Changing a minibinder against a Luteibacter response regulator

The target is a response regulator from Luteibacter, possibly just one domain of the protein. Its site is a helical surface bordered by loops, and the binder is a 72-residue chain that meets it with two helices. Every structure and binding effect described here is computed, and none is measured.

Target sequence: MSPAGAGLYLMTGPRIMLVEDEFLIAHVVSELLESEGMTVVGPYAAIQPAMAMLDGGERPDGAILDVNLAEQRVFSLADRLIELRVPIVFTTGYDASILPERYAGIPCLQKPVRIALVLDALGLTVPRSDETRPSSPREGQP

Starting binder: MSKKEIFEEFEELFRRFHEYFKRKFKELKKEFKEGKDSKEFRRKAKEFISRFVENLLYLVQLMEKIERALSQ

Predicted structure:
């Protein structure tokens, strides 16, 4: 696969779509994601530009979806991302929103989210070296 | 990252935060002075406070990141 997109490099980190309409939250989450080596897609304040990106053939490596937008509109985007097999995580405000049952297996994190938990929920953390396992030789085993 | 870049970024973000919530607070004060339904006013006031607190807690996360960067 060649790097066909302008300004994209094969060495960029995983591309994370962020849908969040609060500018400060979008900024802070973007900063935290970038500090962990991720590339932010968006952030989008509404689902329409996010949908347009997907319709244009773009496919992120994960998506963070704010349930506090219009719930049904976020859910149409969520359904599209699931069909594309893009991992998603929902974020919700202090009054914990109820998700439709079809998302029962999808992580939902309460704001303010910690980026480590977000990346873990998306399956994008680098697998830890097995630090309890010695390198090649096994300690003390027969 | 340079110390100047860190502080300039935080200062700009805080300025935008302050302008945004200052505007929202003025709107809430106007509704209170106009004698709007106190039940509806209470709902809007709770929503304002909730959003304000959420944004402040994200600012705390950014400050924690900055503190860690400065400790290296």

The target's helical surface offers nonpolar F23, L24, I25, V28, V29 and L32, alongside H27, E31, E34 and S35. Its loops supply E22, G93 to D95, and K111 to R114. Each mutant is made from the working design, the best binder so far, and compared with it.

The L59Y mutant looks, in prediction, like a worse binder than the working design. Binder L59, on the second helix, rests against target L24. With tyrosine there, no reliable pose emerges, which suggests that a long, hydroxyl-tipped ring fits poorly where leucine sat.

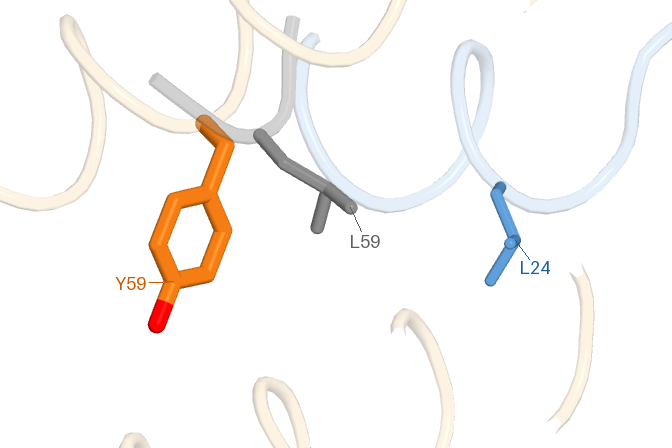
L59Y beside target L24, with the old side chain gray, the new one orange and target residues blue. Here and below, any dashes link polar atoms that lie close in one sampled model; only those that persist from model to model count as bonds in the text.

M1H, at the binder's N-terminus, is a predicted improvement on the working design. Neither methionine nor histidine holds a steady contact with the target in these models, so the contacts leave the gain unexplained. H1 is carried forward.

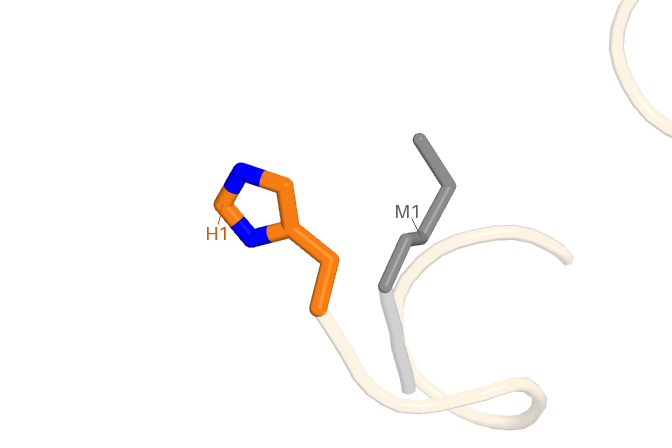
M1H, with the old binder laid onto the new pose and no target residue close enough to draw.

Once L59R is made, the modelled interaction is severely undermined. The leucine contact with target L24 gives way to a complex with no dependable placement. Burying a charge against a nonpolar surface is costly, which may explain why arginine fares even worse than tyrosine.

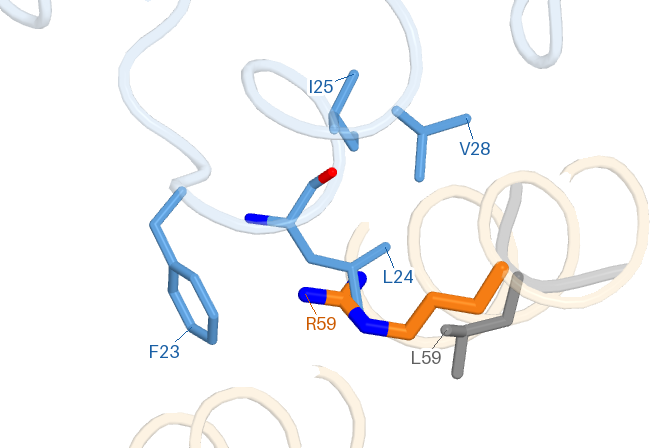
L59R laid onto the earlier design's pose, with target F23, L24, I25 and V28.

Introduced together, S50K and E54I produce a predicted gain in binding. Both lie on the second helix. Binder S50 has no steady contact, while K50 just grazes target D95. I54 lies against target G93 and K111, as the glutamate did, and binder K65 picks up target E31. Isoleucine may suit the backbone and lysine's hydrocarbon stem better than a partly buried acid, but neither change is tested alone. Both are kept.

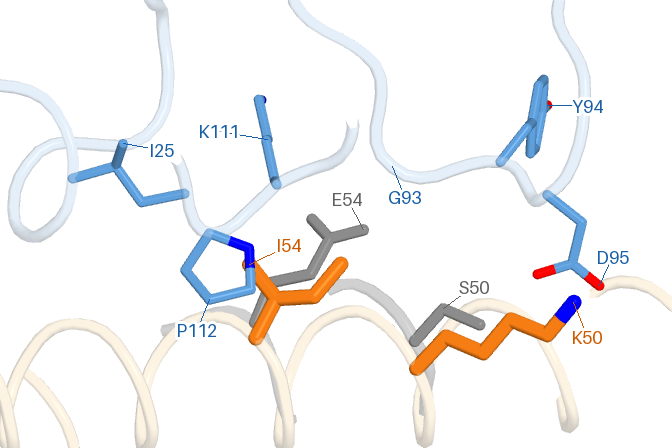
E54I and S50K, with target G93, Y94, D95 and K111.

In the L13Y mutant, the computed association is much weaker than in the working design. Binder L13, on the first helix, touches target L24 and H27. Tyrosine keeps these and adds V28, and binder Y20 reaches target L24. However, binder L62 loses target V28 and binder K65 loses target E31. The larger ring may be pushing the second helix out of place.

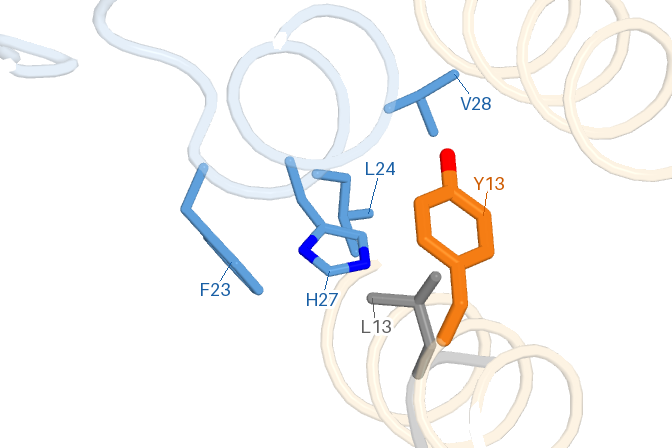
L13Y, with target F23, L24, H27 and V28.

Here F21L and Q61R are examined, and predicted binding is diminished. Binder position 21 makes no steady contact with either side chain. Binder Q61 leans on target L32 and hydrogen-bonds to the backbone of target V113. Arginine bonds to the P112 backbone instead and brings its positive charge near target R114. Repulsion is plausible, though F21L could also disturb the binder's own packing.

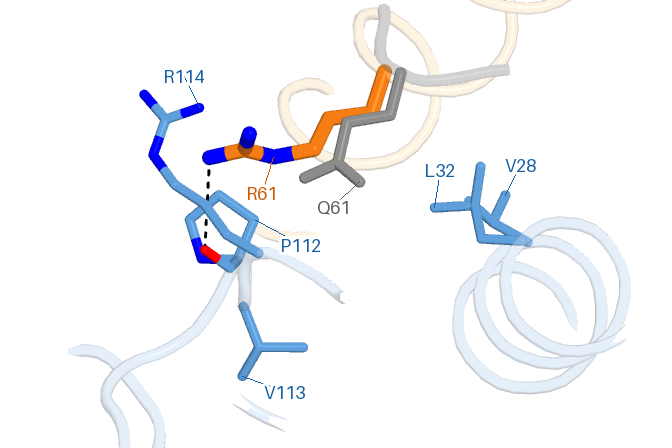
Q61R, with target L32, P112, V113 and R114.

The mutant with L13R and L59I looks like a far worse binder in the model. Both original leucines touch target L24, and L13 also meets target H27. No trustworthy pose remains. A charge beside this nonpolar patch could be responsible, as could isoleucine's branching close to the backbone.

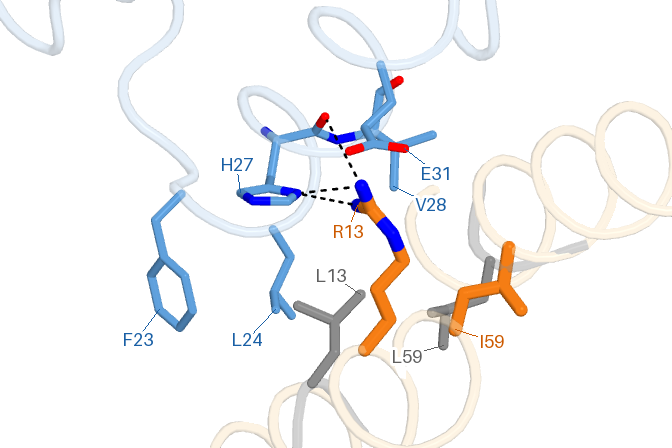
L13R and L59I, with target F23, L24, H27, V28 and E31.

Y58S with E64D is a large predicted regression. Binder Y58, on the second helix, spans target I25, V28, V29, K111 and P112 and hydrogen-bonds to the V113 backbone. Serine retains only V28. Farther along the helix, binder E64 has a salt bridge to target R114 that the shorter aspartate lacks. Emptying the ring's pocket seems the greater cost, although this pair alone cannot show that.

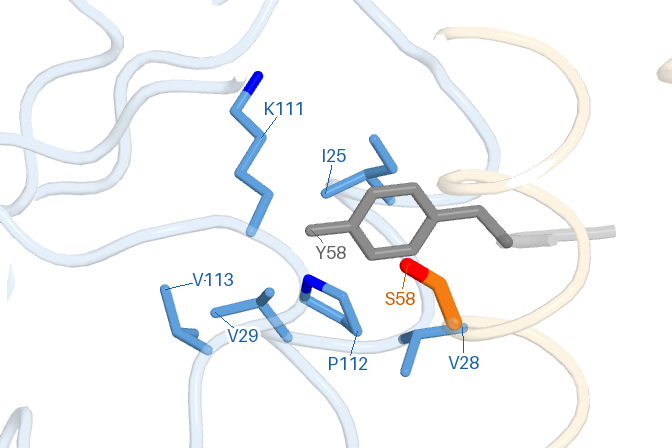
Y58S, with target I25, V28, V29, K111, P112 and V113.

Once N55F, Y58T and L62W are made, the predicted interaction is badly undermined. Binder N55 normally sits on target L24 and I25, and binder L62 on target V28, with the Y58 ring between them. The mutant has no credible pose. Shrinking the middle residue while enlarging its neighbours probably spoils the fit, but the blame cannot be divided.

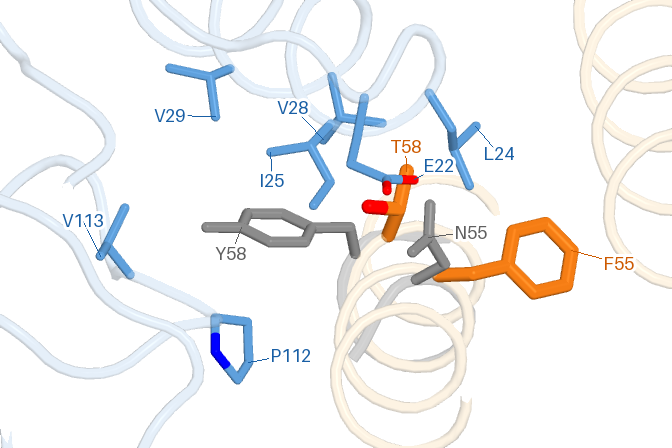
Y58T and N55F laid onto the earlier design's pose, with target E22, L24, I25, V28, V29, P112 and V113.

Introduced into the working design, Y20H and Y58L produce a large loss in computed binding. Binder Y20, on the first helix, had covered target F23, and the mutant cannot be placed with confidence. Leucine at 58 stays nonpolar but lacks tyrosine's reach and hydroxyl, hinting that hydrophobicity alone is insufficient. Y20H may contribute too.

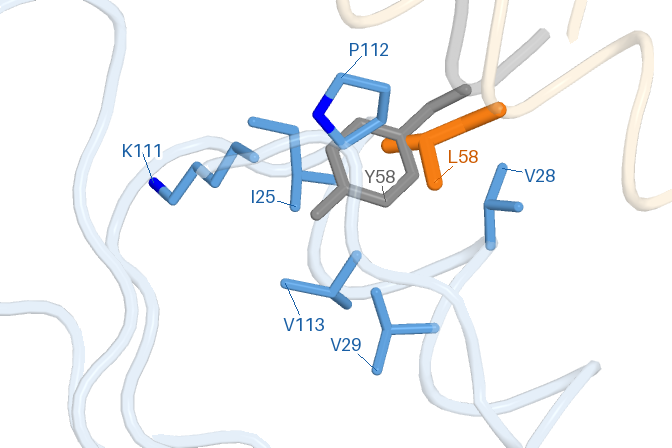
Y58L, with target I25, V28, V29, K111, P112 and V113.

In the E64D mutant, the predicted association is about as strong as in the working design, which stays unchanged. The salt bridge to target R114 disappears at no evident cost, perhaps because water competes well for charges at the rim. This points to Y58S as the main cause of the earlier loss with Y58S and E64D.

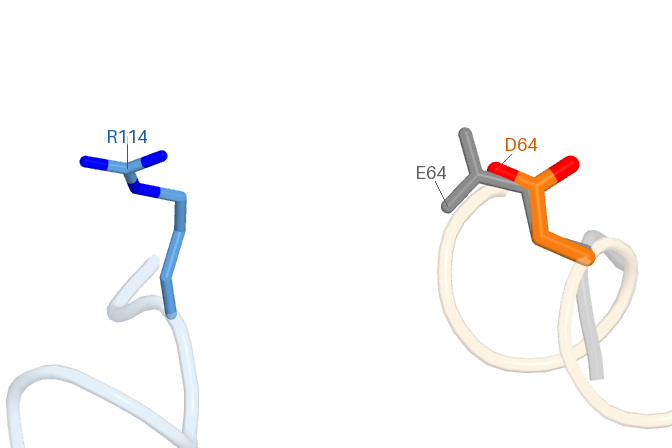
E64D, with target R114.

Here L57N and L62A are examined, and modelled binding is reduced. Binder N57 still meets target P112, but with a polar amide in place of leucine, and binder A62 only brushes target V28. Binder Y58 also loses target K111, and binder K65 loses target E31. Both changes remove nonpolar surface from the second helix, a likely reason for the decline.

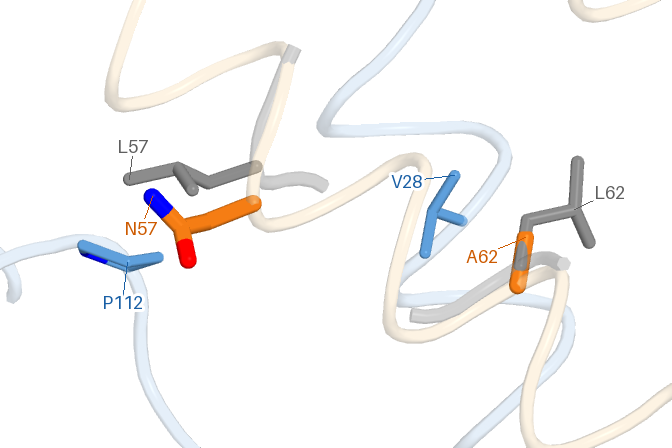
L62A and L57N, with target V28 and P112.

The mutant carrying R51A, I54D and Q61L looks like a much worse binder in prediction. These changes remove binder R51's salt bridge to target E22, put an acid where isoleucine met target G93 and K111, and take away the amide that bonds to the target V113 backbone. No reliable pose results, and any of the three could matter.

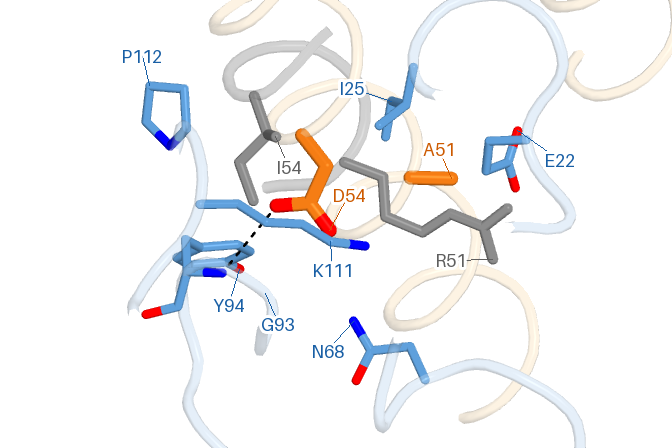
I54D and R51A, with target E22, I25, G93, Y94, K111 and P112.

E9M amounts to no real change in predicted binding. Binder E9, on the first helix, has no steady contact, and methionine only skims target H27 and E31. Binder K65 trades target E31 for a salt bridge with E36, while binder L13 loses target L24 and binder Q61 loses target L32. The shifts may cancel out, and this mutant is not kept.

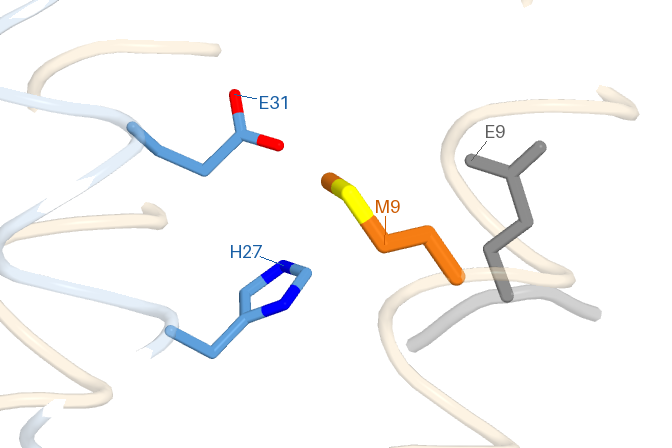
E9M, with target H27 and E31.

Once E9M, R16Y and E47R are made together, the predicted interaction is strengthened. Binder M9 settles on target E31. On the same helix, Y16 covers target F23 and L24, where arginine reached only F23, although binder Y20 lets go of F23. On the second helix, R47 lies against target Y94, which glutamate scarcely reached. Binder R51 also gains Y94, and binder H1 hydrogen-bonds to target E31.

An aromatic ring suits the nonpolar patch, and arginine's flat, charged end can stack on tyrosine. Since E9M alone made little difference, the gain probably needs at least one of the other changes. All three enter the working design.

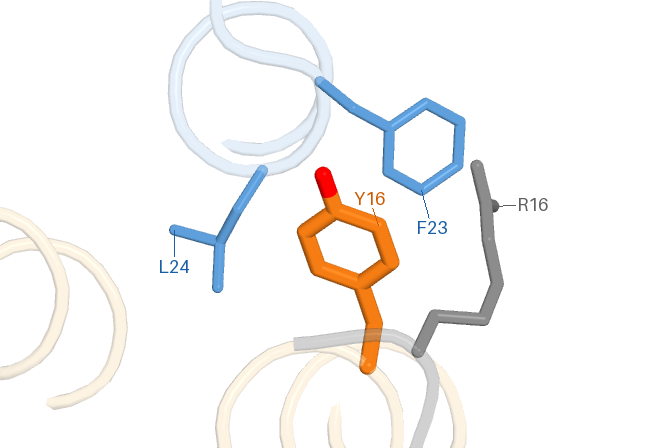
R16Y, with target F23 and L24.

Introduced as a pair, I54H and E64Y produce a steep loss in predicted binding. Histidine at binder position 54 keeps target G93 but loses K111. Binder position 64 now has no steady contact as either glutamate or tyrosine. That makes the rigid, polar ring at 54 the likelier cause, though it is not isolated.

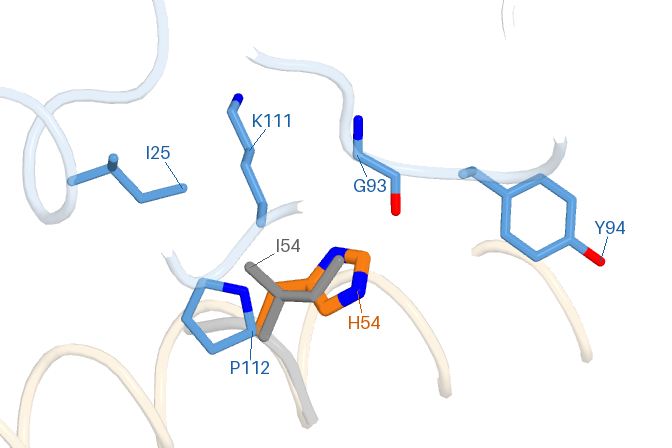
I54H, with target I25, G93, Y94, K111 and P112.

With L13Y made in the current working design, the modelled association is far weaker. Binder L13 now touches target F23, L24 and H27, whereas tyrosine keeps only H27. Binder K65 again loses target E31. The same outcome in two backgrounds suggests that this space fits leucine and poorly accommodates a large ring.

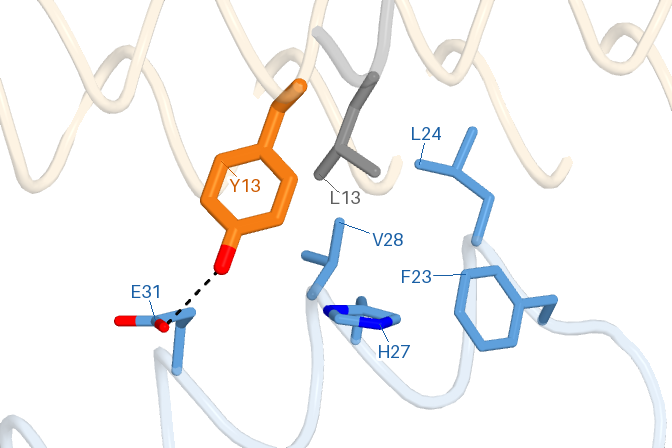
L13Y, with target F23, L24, H27, V28 and E31.

Here I6A, R51A and Y58N are examined, and computed binding is greatly diminished. Binder I6, on the first helix, had only a glancing contact with target E31. Binder R51 held target E22 and Y94, and binder Y58 filled the pocket between the target's helix and its P112 loop. No convincing pose survives. Losing those two larger side chains is the probable cause, but their shares are unknown.

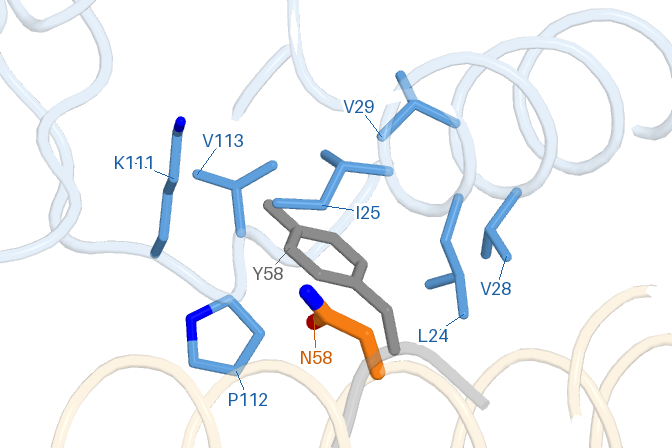
Y58N laid onto the earlier design's pose, with target I25, V28, V29, P112 and V113.

The L57F and E64R mutant looks like a worse binder in prediction. Binder F57 touches target P112 just as leucine does, and binder R64 finds no steady partner. Elsewhere, binder R51, N55 and K65 lose target Y94, I25 and E31, respectively. The bulkier ring may shift the second helix, though an effect of the charge reversal cannot be excluded.

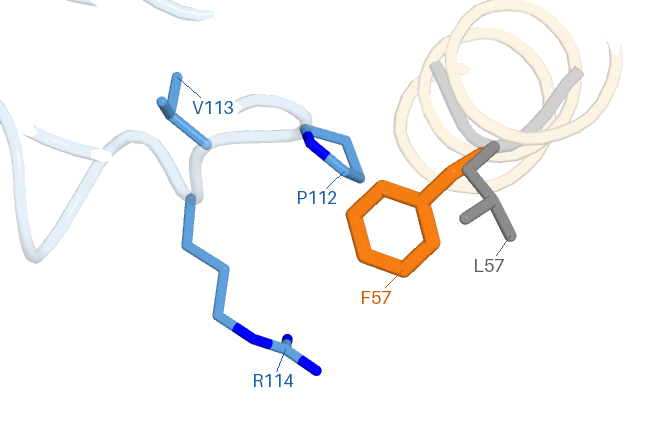
L57F, with target P112, V113 and R114.

The best design overall is the one completed by E9M, R16Y and E47R, and it also carries M1H, S50K and E54I. It is predicted to bind far better than the starting design, with a confidently modelled interface.

Final binder: HSKKEIFEMFEELFRYFHEYFKRKFKELKKEFKEGKDSKEFRRKAKRFIKRFVINLLYLVQLMEKIERALSQ

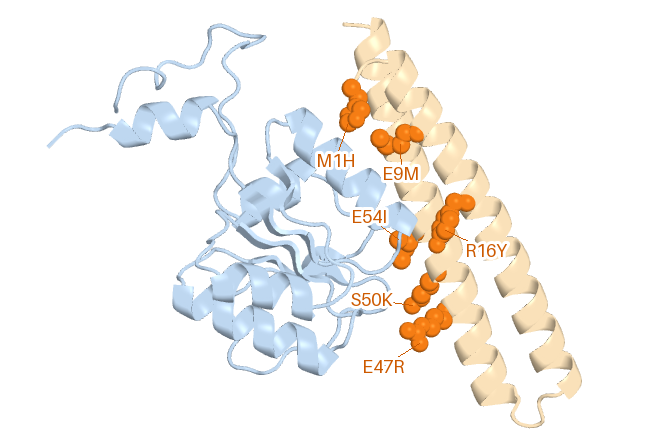
The final complex, with the target pale blue, the binder pale orange and side chains that differ from the start as orange spheres.

The predictions favor a closely fitted nonpolar centre. Binder Y58 lies among target I25, V28, V29 and P112 and hydrogen-bonds to the V113 backbone. Every mutant replacing it fares far worse, although each includes other changes. Around target L24, leucine is favored at binder positions 13 and 59, with F17 and Y16 adding aromatic cover. Medium-sized aliphatic side chains also appear to suit binder positions 54, 57 and 62, facing target G93, P112 and V28, though that evidence comes from combined changes.

Around this centre, the models favor polar partners that match the target: binder R51 and N55 at target E22, binder Q61 at the V113 backbone, and binder R47, K50 and R51 against target Y94. Binder H1, M9 and K65 gather at target E31, while the salt bridge from binder position 64 appears dispensable. The predictions argue against tyrosine at binder position 13 or 59, arginine at 59 and a shorter side chain at 58. More tentatively, they disfavor polar replacements at 54 and a positive charge at 61, next to target R114.